A nanobody against a SpoIIAA-like protein from Sunxiuqinia

The starting design is a 117-residue nanobody that lies across a helix and a neighbouring strand of its target, a SpoIIAA-like protein from Sunxiuqinia. Nothing here was measured: every structure and outcome is a computed prediction.

Target sequence: MGIIHARFYGETPLSVFEEYFQYLANNVTTDTIRILQDHGKALPTIKPSEIDKLAHYCNLYLAGFSKVKIAYVSDTPKGIALAMLFKDQIDSTKFSIKIFSERDTALEWLSPHTKPHLIGLI

Starting binder sequence: QLQLVESGGGLVQAGGSLRLSCTASGSFDFAGWFRQGPGKEREFVAYIRWSTGSTYYADSVKGRFTISRDNAKNTLYLQMNSLKSEDTAVYYCAAFNLYGDDAFDVWGKGTRVTVSS

In silico complex, binder last:
Amino acid sequence: MGIIHARFYGETPLSVFEEYFQYLANNVTTDTIRILQDHGKALPTIKPSEIDKLAHYCNLYLAGFSKVKIAYVSDTPKGIALAMLFKDQIDSTKFSIKIFSERDTALEWLSPHTKPHLIGLI
Amino acid sequence: QLQLVESGGGLVQAGGSLRLSCTASGSFDFAGWFRQGPGKEREFVAYIRWSTGSTYYADSVKGRFTISRDNAKNTLYLQMNSLKSEDTAVYYCAAFNLYGDDAFDVWGKGTRVTVSS
């Protein structure tokens, strides 16, 4: 099963993330999920006080997956800070979350196979 | 009006070390370092939550770079060890106040690091 590409634009309040988790739960049928979650230049309007609630929704709606791998892509200080708060609140045995500034590095981390140039076709 | 001033950039040989500093003129909840190499997009390097000291590092620098703080001087540091040519970049200090009415990203002007072989 491939990588799910999610991209956020504009203002992103708590309700946007709740809908997103519900969409994943309702539309992804595999036991594991790998997500490129690109926050880019989105303007998070979720409050720090809401991060506990966000983590609760994530754990609740994604309970049906045995493993969730998320490459969180953001190049803004606010985006990174919110990701750190969120990461501290979730179940690290089920969720594997890493924070990236660039999509290409995130995709490499999400890919199940080795780097191309290691085969020696230089 | 939070302002950030970086210092400590320079020319260093591969395998060497360098320490960057960033002095802030106000309060904030998070601070960290980003960098932009030649022909590359800006990338995250390291972040620290000011109140707890909790840190997070990009994979490319983990184990080689250490972010730290001095609360008395309101100063952020990045100790960079085992430097590689791919660490060549302009390094930007950034801070963020998650709390308050006017929570915006604040950036320093950057300090250049050049790693020569």
């Amino acid at each position: 099963m491939g990588i799910i590409h999610a991209r956020f634009y504009g203002e992103t309040p708590l309700s946007v993330f709740e809908e997103y988790f519900q969409y994943l739960a309702n539309n992804v049928t595999t036991d594991t999920i790998r997500i490129l979650q690109d926050h880019g230049k989105a303007l998070p309007t979720i409050k720090p006080s809401e991060i506990d609630k966000l983590a609760h929704y994530c754990n609740l709606y994604l309970a049906g997956f045995s493993k969730v791998k998320i490459a969180y892509v953001s190049d803004t200080p606010k985006g990174i800070a919110l990701a750190m708060l969120f990461k501290d609140q979730i179940d690290s045995t089920k969720f594997s979350i890493k924070i990236f500034s660039e999509r290409d590095t995130a995709l490499e981390w999400l890919s199940p196979h080795t780097k191309p140039h290691l085969i020696g076709l230089i | 009006q939070l302002q950030l001033v970086e210092s400590g950039g320079g020319l260093v040989q591969a395998g060497g070390s360098l320490r960057l500093s960033c002095t802030a003129s106000g309060s904030f909840d998070f601070a960290g370092w980003f960098r932009q190499g030649p022909g590359k997009e800006r990338e995250f390097v390291a972040y620290i939550r000011w109140s707890t000291g909790s840190t997070y590092y990009a994979d490319s620098v983990k184990g080689r770079f250490t972010i730290s703080r001095d609360n008395a001087k309101n100063t952020l540091y990045l100790q960079m060890n085992s430097l590689k040519s791919e660490d060549t970049a302009v390094y930007y200090c950034a801070a963020f106040n998650l709390y308050g009415d006017d929570a915006f990203d604040v950036w320093g002007k950057g300090t250049r690091v050049t790693v020569s072989s």

Numbering runs sequentially along each chain, with no antibody scheme. The binder's F30, F34, Y47, F96 and L98 cover a largely nonpolar helical face formed by the target's P77, I80, A81, M84 and L85. Alongside, binder Y56 hydrogen-bonds to the backbone of target I99, and binder D59 forms a salt bridge with target K98. Each trial makes one or more swaps in the reference, meaning the best binder so far.

Trial 1 swaps R to W at position 49, where the arginine rests on target L85. How does the variant compare with the reference? It is predicted to bind comparably, and the swap is not kept. Tryptophan retains target L85 and also reaches D88, but the extra contact apparently adds little.

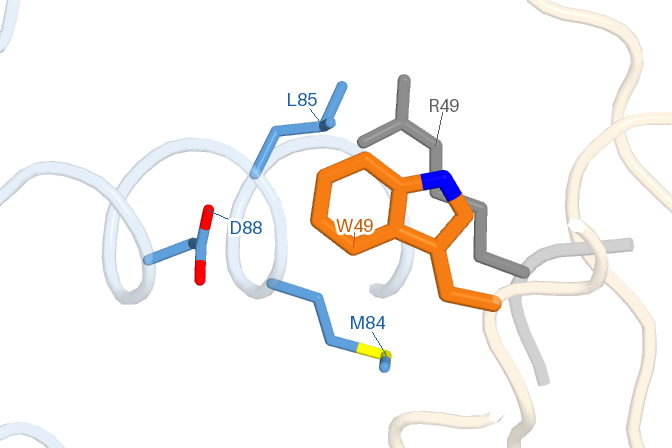
R to W at position 49 near target M84, L85 and D88, with the old side chain gray, the new one orange and target residues blue. These views use one predicted model apiece and draw its polar contacts as dashes; the text follows the consensus of the predictions, so the two can differ.

Trial 2 swaps S to D at position 54, Y to R at position 56 and D to G at position 105. S54 grazes target M84, Y56 lies against M84, K87 and I99, and D105 touches target P77 and hydrogen-bonds to the K78 backbone. Do these swaps weaken binding? Yes, greatly, in the prediction. No reliable pose emerges. Losing a ring and two hydrogen-bonding side chains is a plausible cause, though no single swap can be blamed.

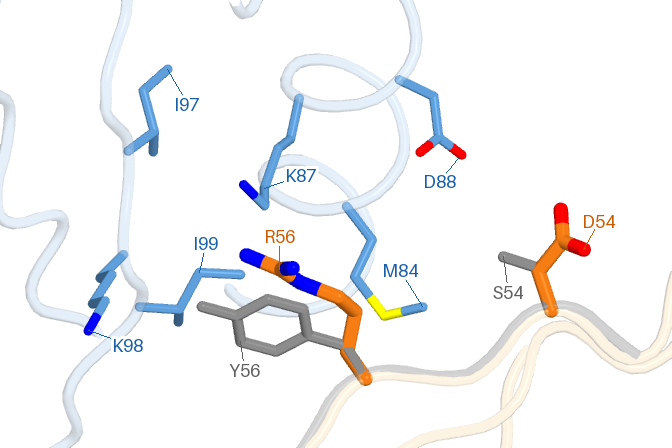
Y to R at position 56 and S to D at position 54, overlaid on the reference pose near target M84, K87 and I99.

Trial 3 swaps D to L at position 105, replacing the aspartate that meets target P77 and the K78 backbone. Would this be a step backward? Yes, predicted binding worsens. Leucine still touches P77, but its side chain cannot accept a hydrogen bond, which probably explains the loss.

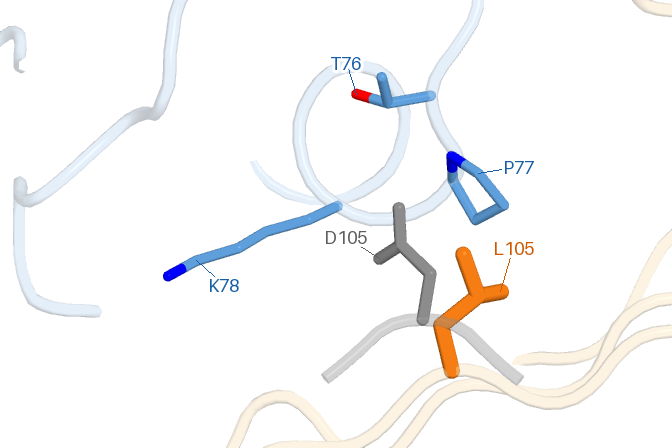
D to L at position 105 beside target T76, P77 and K78.

Trial 4 swaps Y to F at position 47, R to I at position 49 and A to M at position 95. Y47 touches target P77, I80, A81 and M84 and hydrogen-bonds to the P77 backbone. R49 meets target L85, while A95 has no consistent partner. How does this variant fare against the reference? It fares worse in the prediction. Its placement is uncertain, so contacts cannot show which swap is responsible.

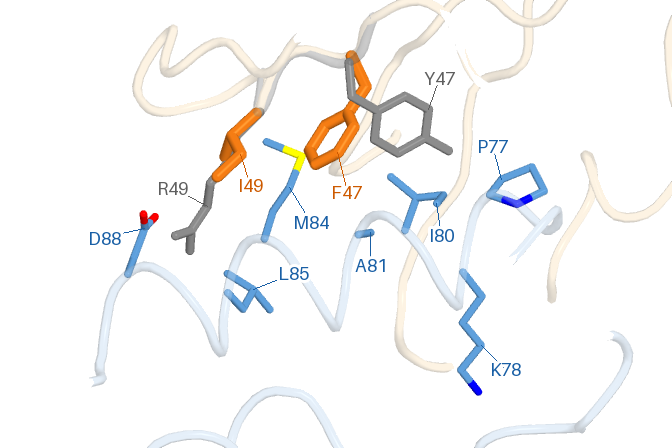
Y to F at position 47 and R to I at position 49, overlaid on the reference pose near target P77, I80, M84 and L85.

Trial 5 swaps F to L at position 30, F to G at position 96 and D to N at position 105. F30 covers target A81, M84 and L85, while F96 and D105 both engage target P77 and K78. Is predicted binding stronger or weaker? Much weaker, with no dependable pose. Removing nonpolar surface at both ends of the helical face may contribute, but the effects cannot be separated.

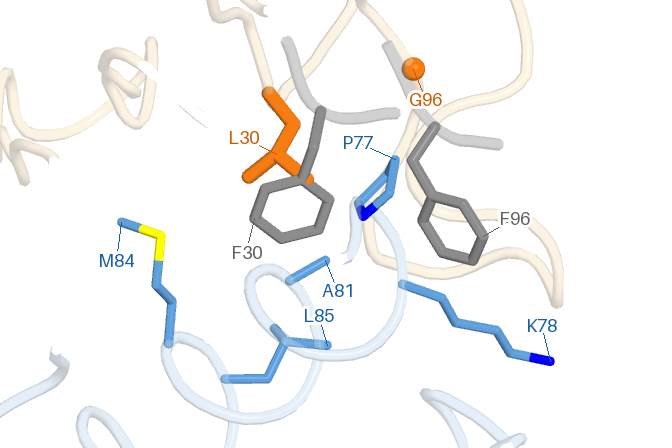
F to L at position 30 and F to G at position 96, with target P77, K78, A81, M84 and L85.

Trial 6 swaps F to N at position 30, R to K at position 49 and Y to I at position 99. F30 sits on target A81, M84 and L85, R49 shares L85, and Y99 brushes target P48. Is the combination affinity-enhancing, affinity-reducing or neutral? It is predicted to be strongly affinity-reducing. The binder finds no clear position. A polar asparagine facing a greasy patch is one possible cause.

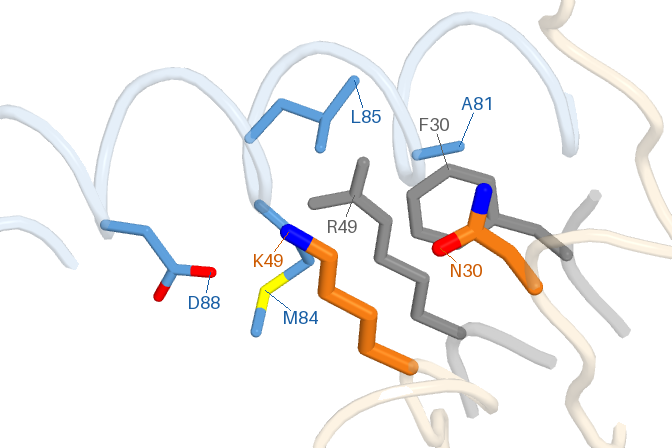
F to N at position 30 and R to K at position 49, with target A81, M84, L85 and D88.

Trial 7 swaps Y to R at position 47, whose ring lies on target P77, I80, A81 and M84. How does binding compare with the reference? It is predicted to be far worse, and the pose is unresolved. This nonpolar surface probably offers too little to repay stripping water from a charged side chain.

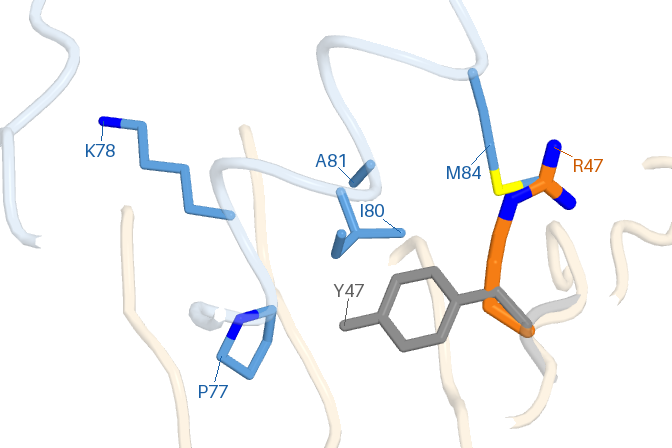
Y to R at position 47, overlaid on the reference pose near target P77, I80, A81 and M84.

Trial 8 swaps F to M at position 30, Y to W at position 47 and S to N at position 54. F30 and Y47 share target A81 and M84, and S54 skims M84. Does this weaken binding? Yes, the predicted loss is large. No trustworthy contacts are available. Methionine and tryptophan are both hydrophobic, so shape may matter too, although none of the swaps is isolated.

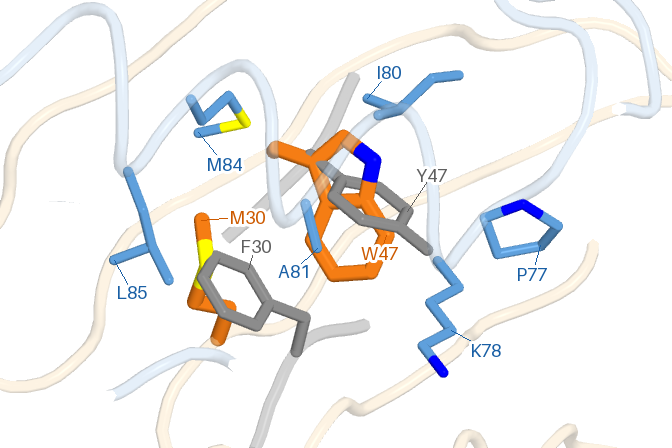
Y to W at position 47 and F to M at position 30, with target P77, I80, A81, M84 and L85.

Trial 9 swaps D to K at position 105, where aspartate meets target P77 and the K78 backbone. Would this set the binder back? Yes, predicted binding worsens sharply, leaving no settled pose. Lysine's side chain cannot accept the hydrogen bond, and repulsion from target K78 may explain why it costs more than leucine.

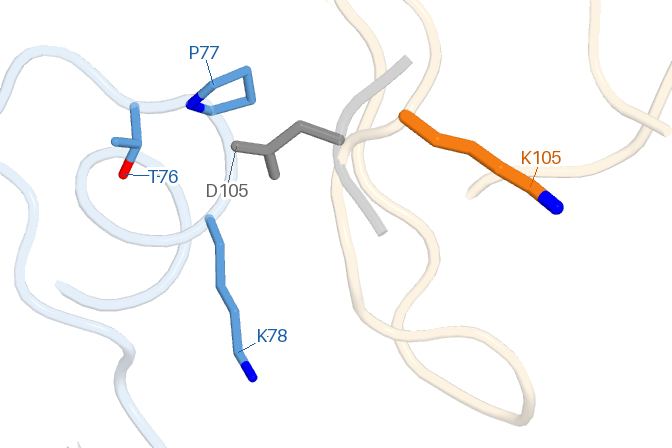
D to K at position 105, overlaid on the reference pose near target T76, P77 and K78.

Trial 10 swaps F to L at position 30, replacing the ring over target A81, M84 and L85. How does the variant fare? Far worse in the prediction, with no convincing placement. The smaller, branched leucine probably cannot cover the patch as a flat ring does. This swap alone could account for the loss in trial 5.

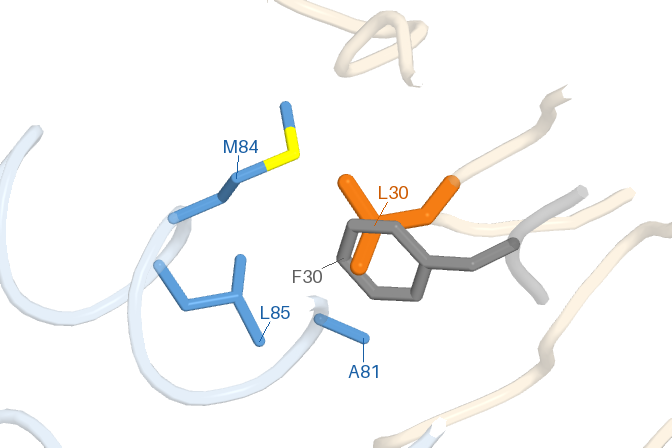
F to L at position 30 beside target A81, M84 and L85.

Trial 11 swaps F to L at position 96, replacing the ring against target P77 and K78. Which word suits its predicted binding, stronger or weaker? Stronger, by a wide margin, and this variant becomes the reference. Leucine touches the same residues, so the contacts alone do not explain the gain. Perhaps the ring crowds this end of the helix.

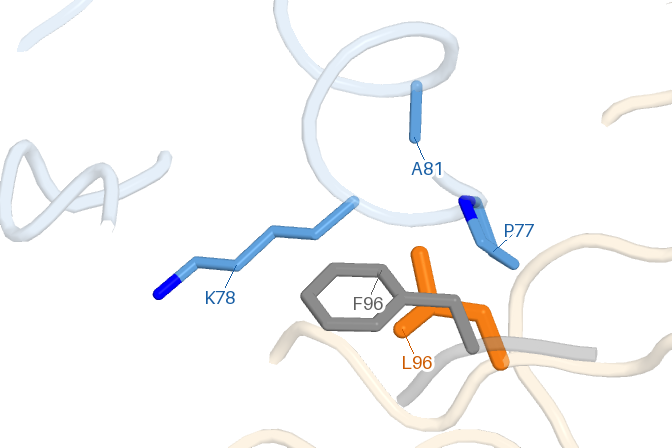
F to L at position 96 beside target P77, K78 and A81.

Trial 12 swaps Y to I at position 99, where the tyrosine now rests on target P48. Does this enhance affinity, reduce it or leave it unchanged? It reduces predicted affinity. Isoleucine makes no lasting contact, and binder L96 loses touch with target P77. The tyrosine may therefore help hold its whole loop in place.

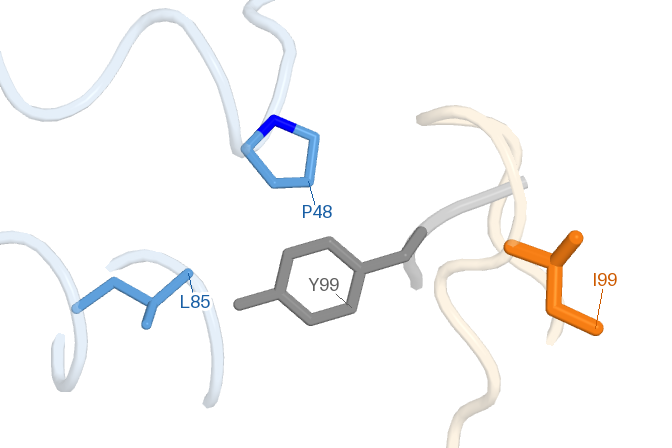
Y to I at position 99, with target P48 and L85.

Trial 13 swaps Y to F at position 47, where tyrosine hydrogen-bonds to the backbone of target P77 and touches P77, I80, A81 and M84. How does the variant compare with the reference? It is predicted to bind better and becomes the new reference. The ring keeps P77, I80 and M84 but gives up A81 and the hydrogen bond. Binder L96 picks up target A81, and binder F34 trades target I80 for D75. Without the hydroxyl, the interface may settle more comfortably. The loss in trial 4 thus probably reflects its other swaps or its different background.

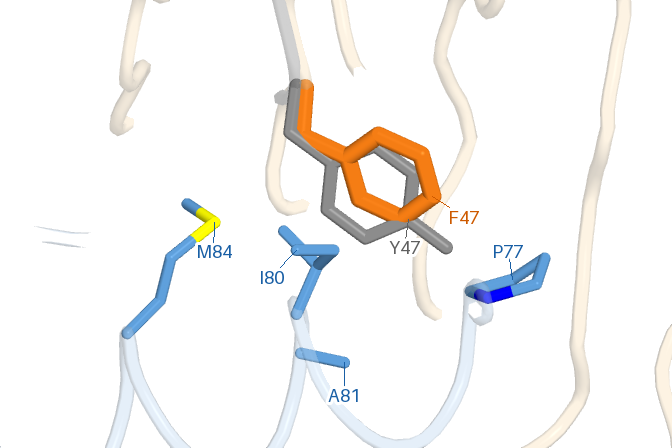
Y to F at position 47 beside target P77, I80, A81 and M84.

Trial 14 swaps R to Q at position 49, L to T at position 96 and A to G at position 103. R49 touches target L85, L96 meets target P77, K78 and A81, and A103 has no regular partner. Do these swaps weaken binding? No, they strengthen it in the prediction, and all three are carried forward. Q49 only skims target M84 and L85, T96 keeps target P77 and K78, and G103 grazes K78. Binder F34 regains target I80, and binder D105 recovers its hydrogen bond to the K78 backbone, which the preceding reference lacks. Smaller loop residues may allow a closer fit, but the credit belongs to the set.

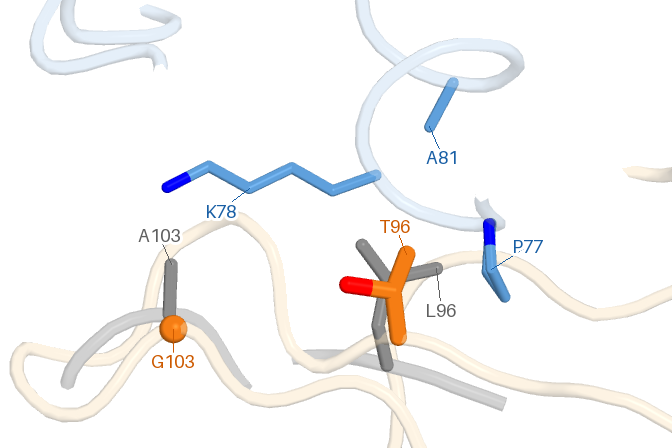
L to T at position 96 and A to G at position 103, with target P77, K78 and A81.

Trial 15 swaps T to W at position 96, where threonine touches target P77 and K78. Would this be a step backward? Yes, a large one for predicted binding. Tryptophan keeps both partners and adds target A81, but binder L98 loses A81. As with phenylalanine here, a bulky ring seems to crowd the site.

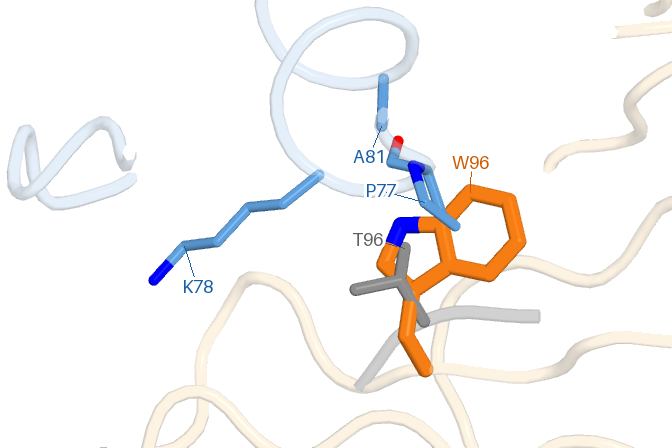
T to W at position 96 beside target P77, K78 and A81.

Trial 16 swaps D to I at position 105, where aspartate touches target P77 and hydrogen-bonds to the K78 backbone. How does this variant fare? It is predicted to fare worse. Isoleucine keeps P77 without the hydrogen bond, while binder F34 loses target I80 and binder T96 loses target K78. As with leucine, nonpolar contact apparently cannot replace the polar anchor.

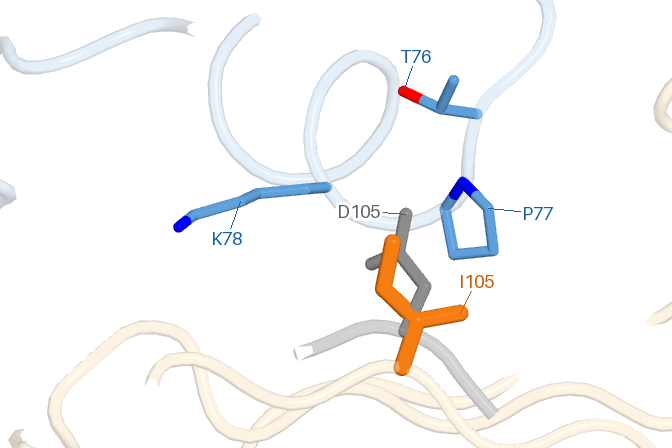
D to I at position 105 beside target T76, P77 and K78.

The best design overall comes from trial 14. It differs from the start by F47, Q49, T96 and G103, and is predicted to bind far better, with a confidently modelled interface.

Final binder sequence: QLQLVESGGGLVQAGGSLRLSCTASGSFDFAGWFRQGPGKEREFVAFIQWSTGSTYYADSVKGRFTISRDNAKNTLYLQMNSLKSEDTAVYYCAATNLYGDDGFDVWGKGTRVTVSS

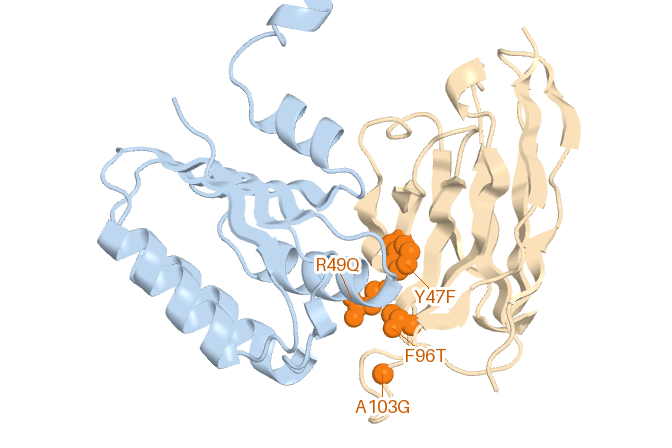
The final complex, with the target pale blue, the binder pale orange and side chains that differ from the start as orange spheres.

The predictions favor a binder that covers the target's nonpolar helix with well-fitted side chains. That means phenylalanine at position 30 over target A81, M84 and L85, phenylalanine at 47 over target P77, I80 and M84, and a modest residue such as leucine or threonine at 96. They also favor aspartate at 105 for the target's K78 backbone and tyrosine at 99 against target P48. Position 49 looks more tolerant. Binder F44, Y56 and D59 hold the target's strand and adjoining loop, and L98 meets the helix, though none is tested alone. The swaps to avoid are leucine at 30, arginine at 47, a large ring at 96, isoleucine at 99, and a nonpolar or positive side chain at 105.